Reshaping a nanobody against a DUF3343 protein

The target is a DUF3343 domain-containing protein from Bacillota, possibly just one domain of it, and the binder is a 112-residue nanobody.

Target sequence: MNRYIATFYTHLSALLSFQALQNADIPVRMLPVPRTLSSSCGTCVQFSAETDCRALLDTDTEAIYLAGTTGYILLWRSET

Starting design: EVQLVESGGGLVQAGGSLRLSCVASGIDVEEHLLAWYRQPPGNERDWVATIYREYILYADSVKGRFTVSRDNAKNTLYLQMNSLEPEDTATYYCWDNDDDIWGQGTLVTVSS

Residues are numbered sequentially along each chain, without an antibody numbering scheme. Every structure and binding effect here is a computational prediction, not a measurement.

The starting design lies across a target helix and the strand beside it. From CDR2, Y52, Y55 and L57 cover the helix between the target's H11 and Q19. Framework residue W47 rests on the target's F18 and M30, while the binder's Y37, W95 and W102 gather around P32 on the strand. L33 from CDR1 and N97 and D98 from CDR3 meet the target's H11. The binder's D46 and D100 form salt bridges with the target's R29 and R35.

Each mutant is built on the working design, the best so far, and replaces it only by outperforming it.

1. D98G lowers predicted affinity. In CDR3, D98 both hydrogen-bonds to the target's H11 and lies against it. Glycine has no side chain for either job and may also loosen the loop. The mutant has no reliable pose, so this explanation rests on the old contacts.

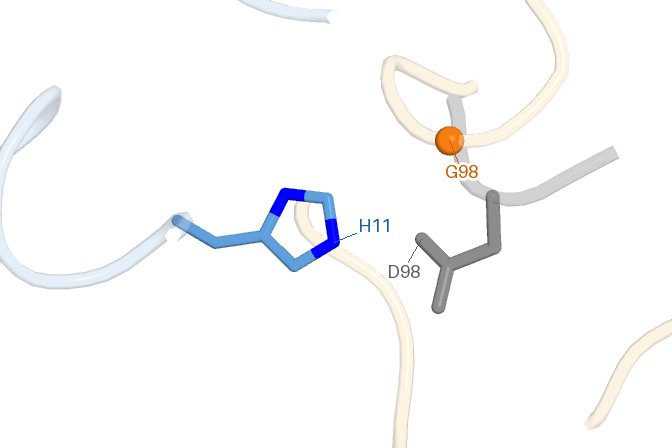
D98G beside the target's H11, with the old side chain in gray, the new one in orange and target residues in blue. Each close-up shows one of several predicted models, with close polar atoms joined by dashes; only those that persist from model to model count as bonds in the text.

2. The double mutant Y55P/D100I underperforms in silico, and its placement is uncertain. Proline removes the CDR2 ring that covers the target's L12 and L15 and constrains the backbone. Isoleucine in CDR3 cannot keep the salt bridge to the target's R35. Either loss could be responsible.

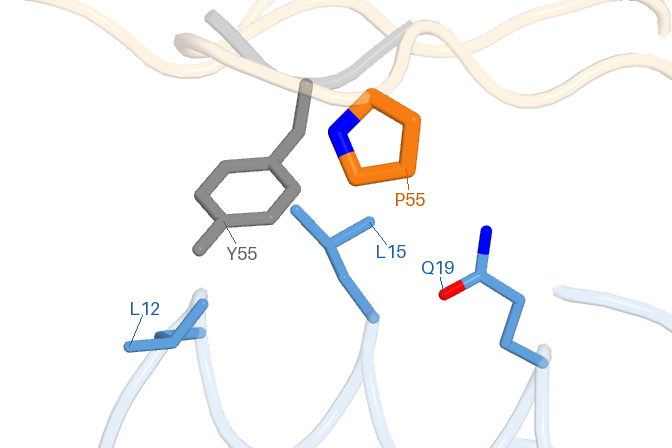
Y55P laid onto the earlier design's pose, with the target's L12, L15 and Q19.

3. With Y58T/D98H, predicted affinity is lower. Y58 in CDR2 only grazes the target's F18 and Q22, whereas D98 bonds directly to its H11. Histidine may be a poorer partner there than a carboxylate, but no clear pose emerges and the two effects cannot be separated.

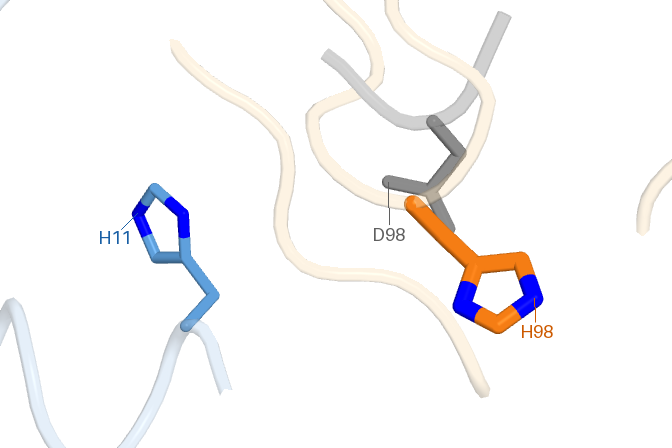
D98H next to the target's H11.

4. Y55F underperforms the working design in silico. Phenylalanine lacks only the hydroxyl and should still suit the target's L12 and L15, yet the model cannot place the mutant with confidence. The old contacts, which include no hydrogen bond from Y55, do not explain this.

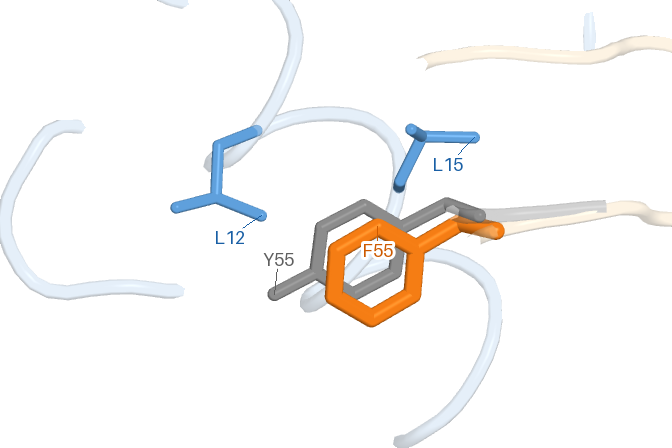
Y55F with the target's L12 and L15.

5. Predicted affinity also drops with Y58F, and the pose is unresolved. Since Y58 merely brushes the target's F18 and Q22, the contacts offer no clear reason why its hydroxyl should matter.

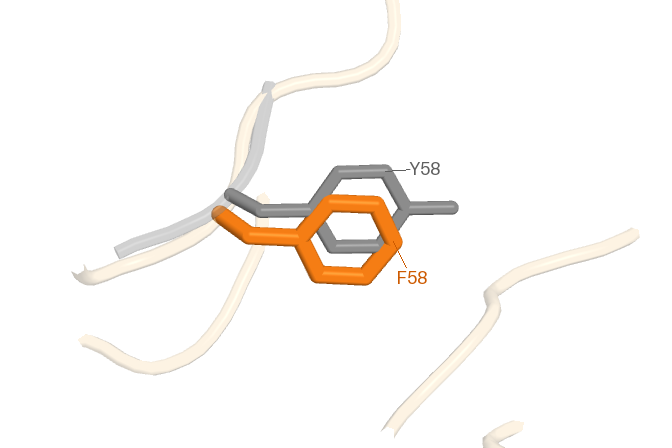
Y58F, with no target residue near enough to be drawn.

6. D98E gives lower predicted affinity and no dependable pose. Glutamate keeps the charge but reaches one carbon farther. Together with the glycine result, this suggests that pairing with the target's H11 depends on aspartate's length as well as its charge.

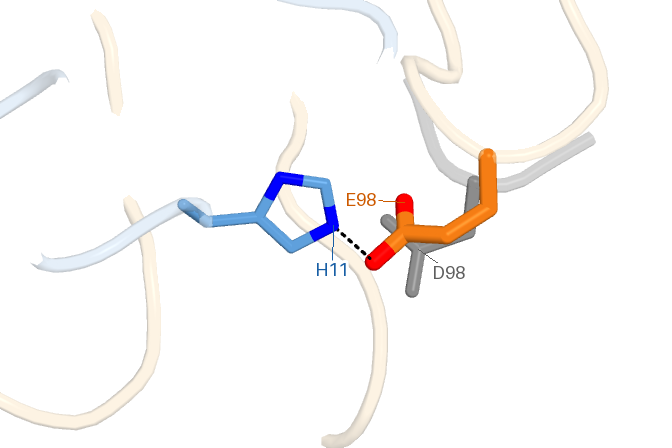
D98E beside the target's H11.

7. In silico, L33V underperforms. The CDR1 leucine leans on the target's H11, and the shorter valine may not reach it. That remains an inference, because the mutant does not dock convincingly.

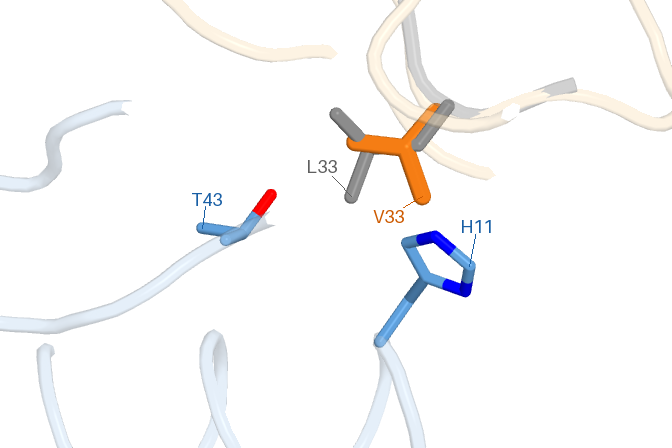
L33V with the target's H11 and T43.

8. For Y55T, predicted affinity is lower, again without a settled pose. A small, polar threonine probably covers the target's L12 and L15 less well than a ring does. Size cannot be the whole story, since phenylalanine also lost ground here.

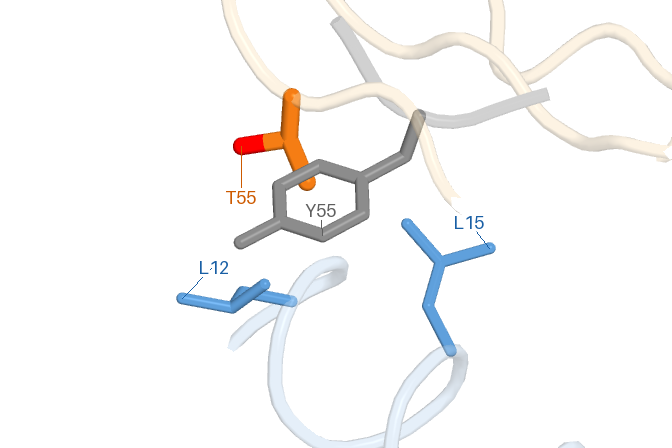
Y55T facing the target's L12 and L15.

9. Y55A/D100Y underperforms in silico, and its binding mode is unclear. Alanine gives up most of the surface that meets the target's L12 and L15, while tyrosine removes the charge paired with its R35. Neither can be singled out. The starting design is still the working design.

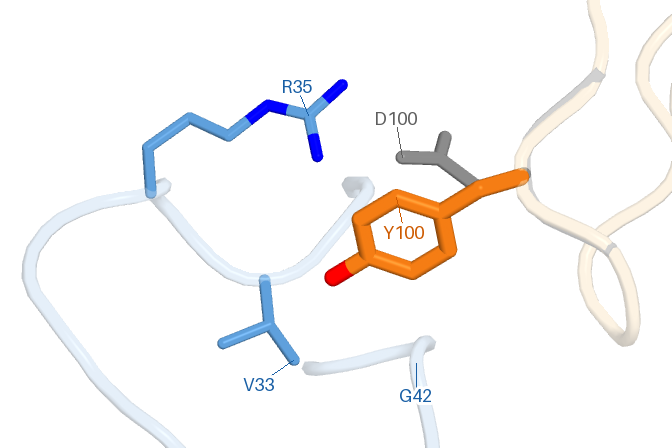
D100Y laid onto the earlier design's pose, with the target's V33, R35 and G42.

10. Y58W raises predicted affinity by a wide margin. Where tyrosine made only glancing contact, W58 hydrogen-bonds through its backbone to the target's Q22. Any side chain could in principle allow that bond, so tryptophan may act indirectly, by settling this stretch of CDR2 against the helix. This mutant becomes the working design.

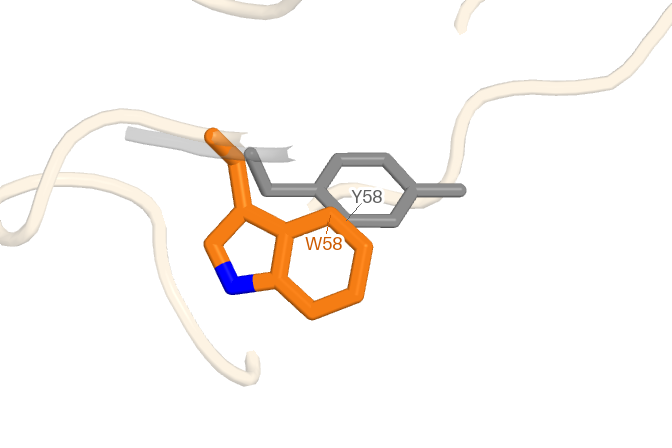
Y58W, with no target residue close enough to be shown.

11. Y55F, now alongside W58, has far lower predicted affinity. The tyrosine still lies on the target's L12 and L15 in the working design, but the phenylalanine mutant yields no trustworthy pose. The contacts again leave the cost of losing the hydroxyl unexplained.

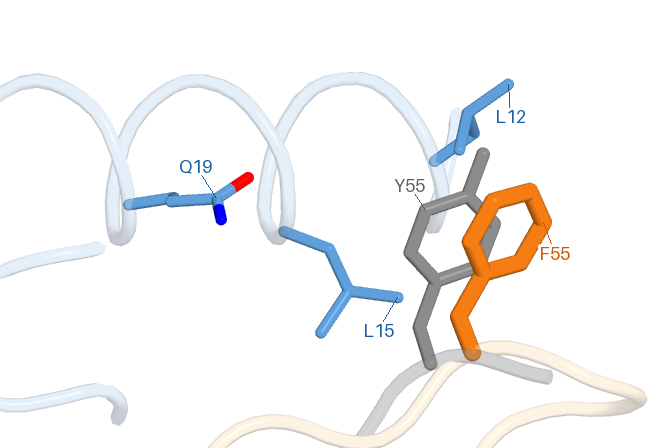
Y55F with the target's L12, L15 and Q19.

12. On the same background, Y55T underperforms badly in silico and cannot be placed reliably. As before, threonine probably leaves the target's L12 and L15 poorly covered, and W58 does not compensate.

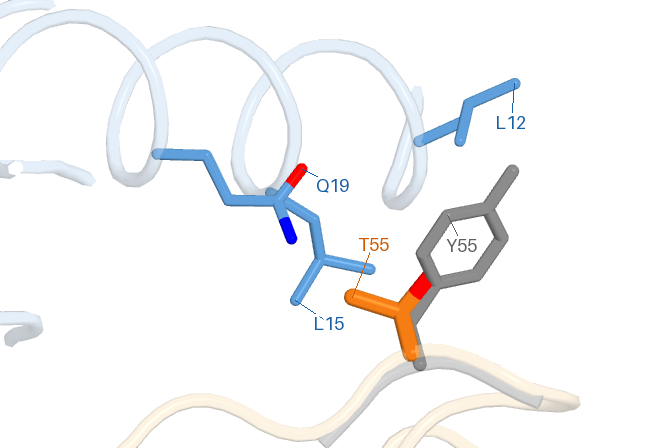
Y55T laid onto the earlier design's pose, with the target's L12, L15 and Q19.

13. Predicted affinity is much higher with L57V. In CDR2, valine keeps leucine's contacts with the target's L15, F18 and Q19 and adds M30, which the binder's T50 now touches too. A smaller side chain that reaches more of the target suggests that CDR2 seats closer to this hydrophobic patch. The working design now carries V57 and W58.

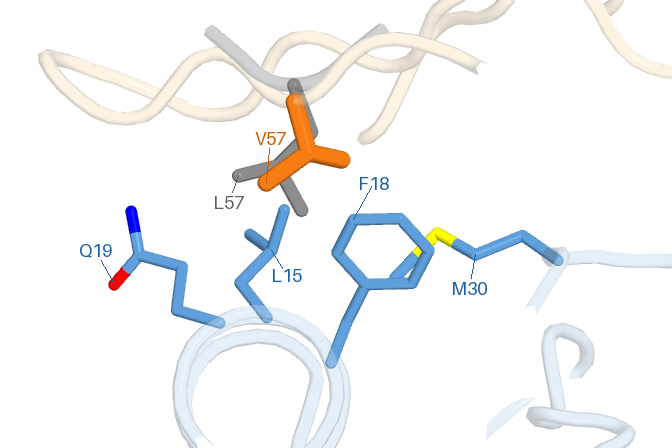
L57V among the target's L15, F18, Q19 and M30.

14. Y52T/V57K falls far below the working design in predicted affinity, and the nanobody adopts a different pose. Y52 covered the target's H11 and L15, but T52 meets its L56 instead. K57 leaves the patch around the target's L15, F18 and M30 for its A20. Losing a ring and putting a charge on a hydrophobic surface could each displace CDR2.

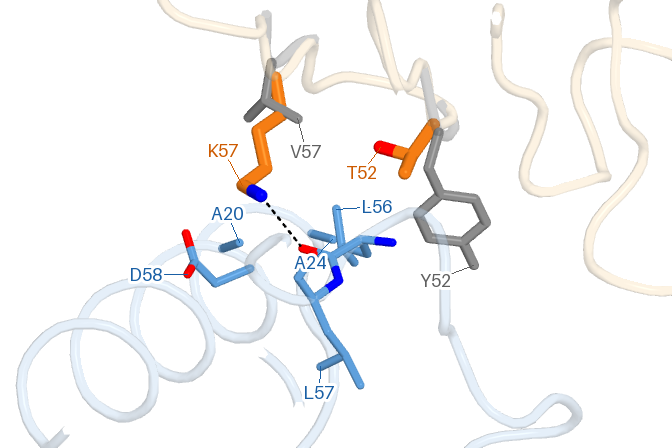
V57K and Y52T, with the old binder laid onto the new pose and the target's A20, A24, L56, L57 and D58 drawn.

15. R53E sharply lowers predicted affinity and leaves the pose in doubt. This CDR2 arginine has no stable contact with the target, so no lost interaction accounts for the result. Reversing its charge might disturb the loop or the wider electrostatics.

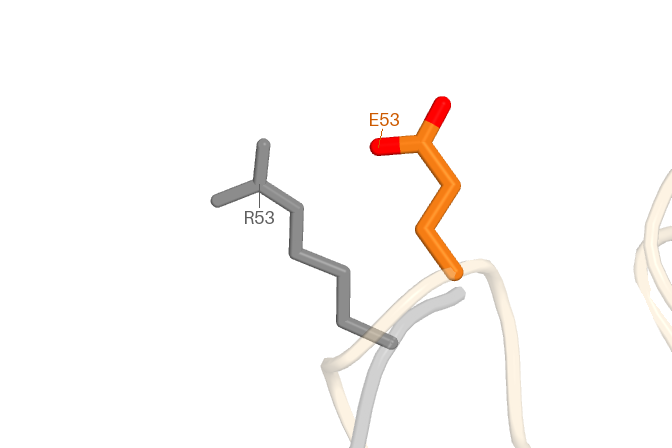
R53E, with no target residue within drawing range.

16. Y55F/W58Y outperforms the working design in silico. F55 lies on the target's L12 and L15 as tyrosine did, and the restored Y58 keeps the backbone hydrogen bond to its Q22, so that bond does not require tryptophan. The contacts do not explain the gain, and neither substitution can take sole credit. Both earlier Y55F mutants had leucine at binder position 57, so V57 may be what makes phenylalanine acceptable. Both substitutions are kept.

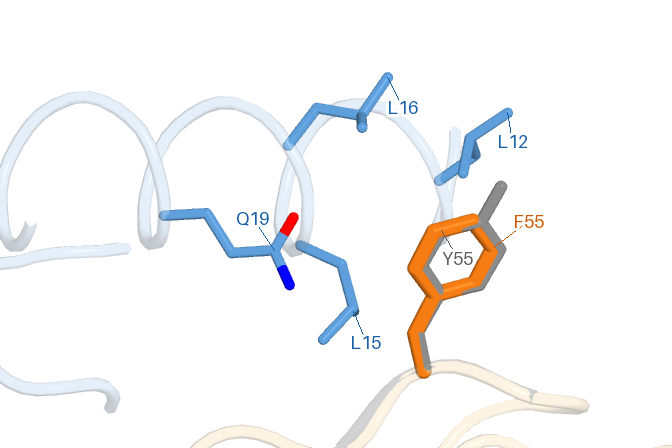
Y55F with the target's L12, L15, L16 and Q19.

This last mutant is the best overall, with a confidently modelled interface and far higher predicted affinity than the start. With position 58 back to tyrosine, its net change is just Y55F/L57V.

Final design: EVQLVESGGGLVQAGGSLRLSCVASGIDVEEHLLAWYRQPPGNERDWVATIYREFIVYADSVKGRFTVSRDNAKNTLYLQMNSLEPEDTATYYCWDNDDDIWGQGTLVTVSS

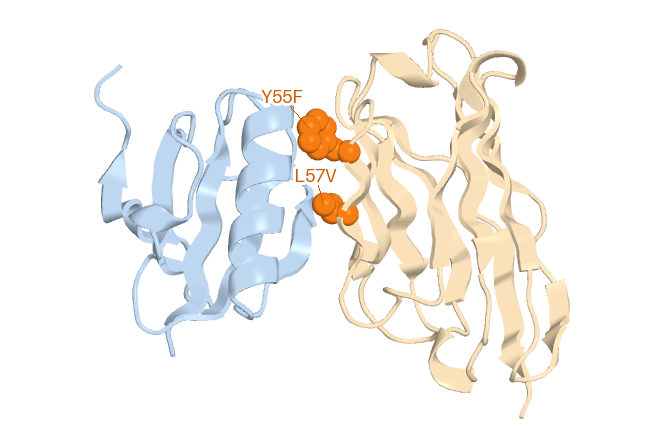
The whole final complex, with the target in pale blue, the binder in pale orange and side chains that differ from the start as orange spheres.

For this target, the predictions favor close hydrophobic cover of the patch formed by its L12, L15, F18 and M30. On the binder, that means a compact valine at 57, supported by W47 and T50, with aromatic rings at 52 and 55. Phenylalanine at 55 is favored only in the company of V57 and Y58. Tyrosine or tryptophan at 58 can bond through the backbone to the target's Q22, which the binder's D60 and K63 also engage in the final model.

At the target's H11, the predictions favor keeping the binder's L33 and D98, where even conservative replacements underperform. Other modelled anchors go untested: the binder's Y37, W95 and W102 around the target's P32, D46 paired with its R29, and N97 bonded to its G42 and T43. The binder's D100 changes only in double mutants and its salt bridge is absent from the final model, so its value is unsettled.

The predictions argue against small side chains at binder position 55, glutamate at 53, and threonine at 52 combined with lysine at 57. They also show that a substitution that underperforms on one background can belong in a better design once its neighbors have changed.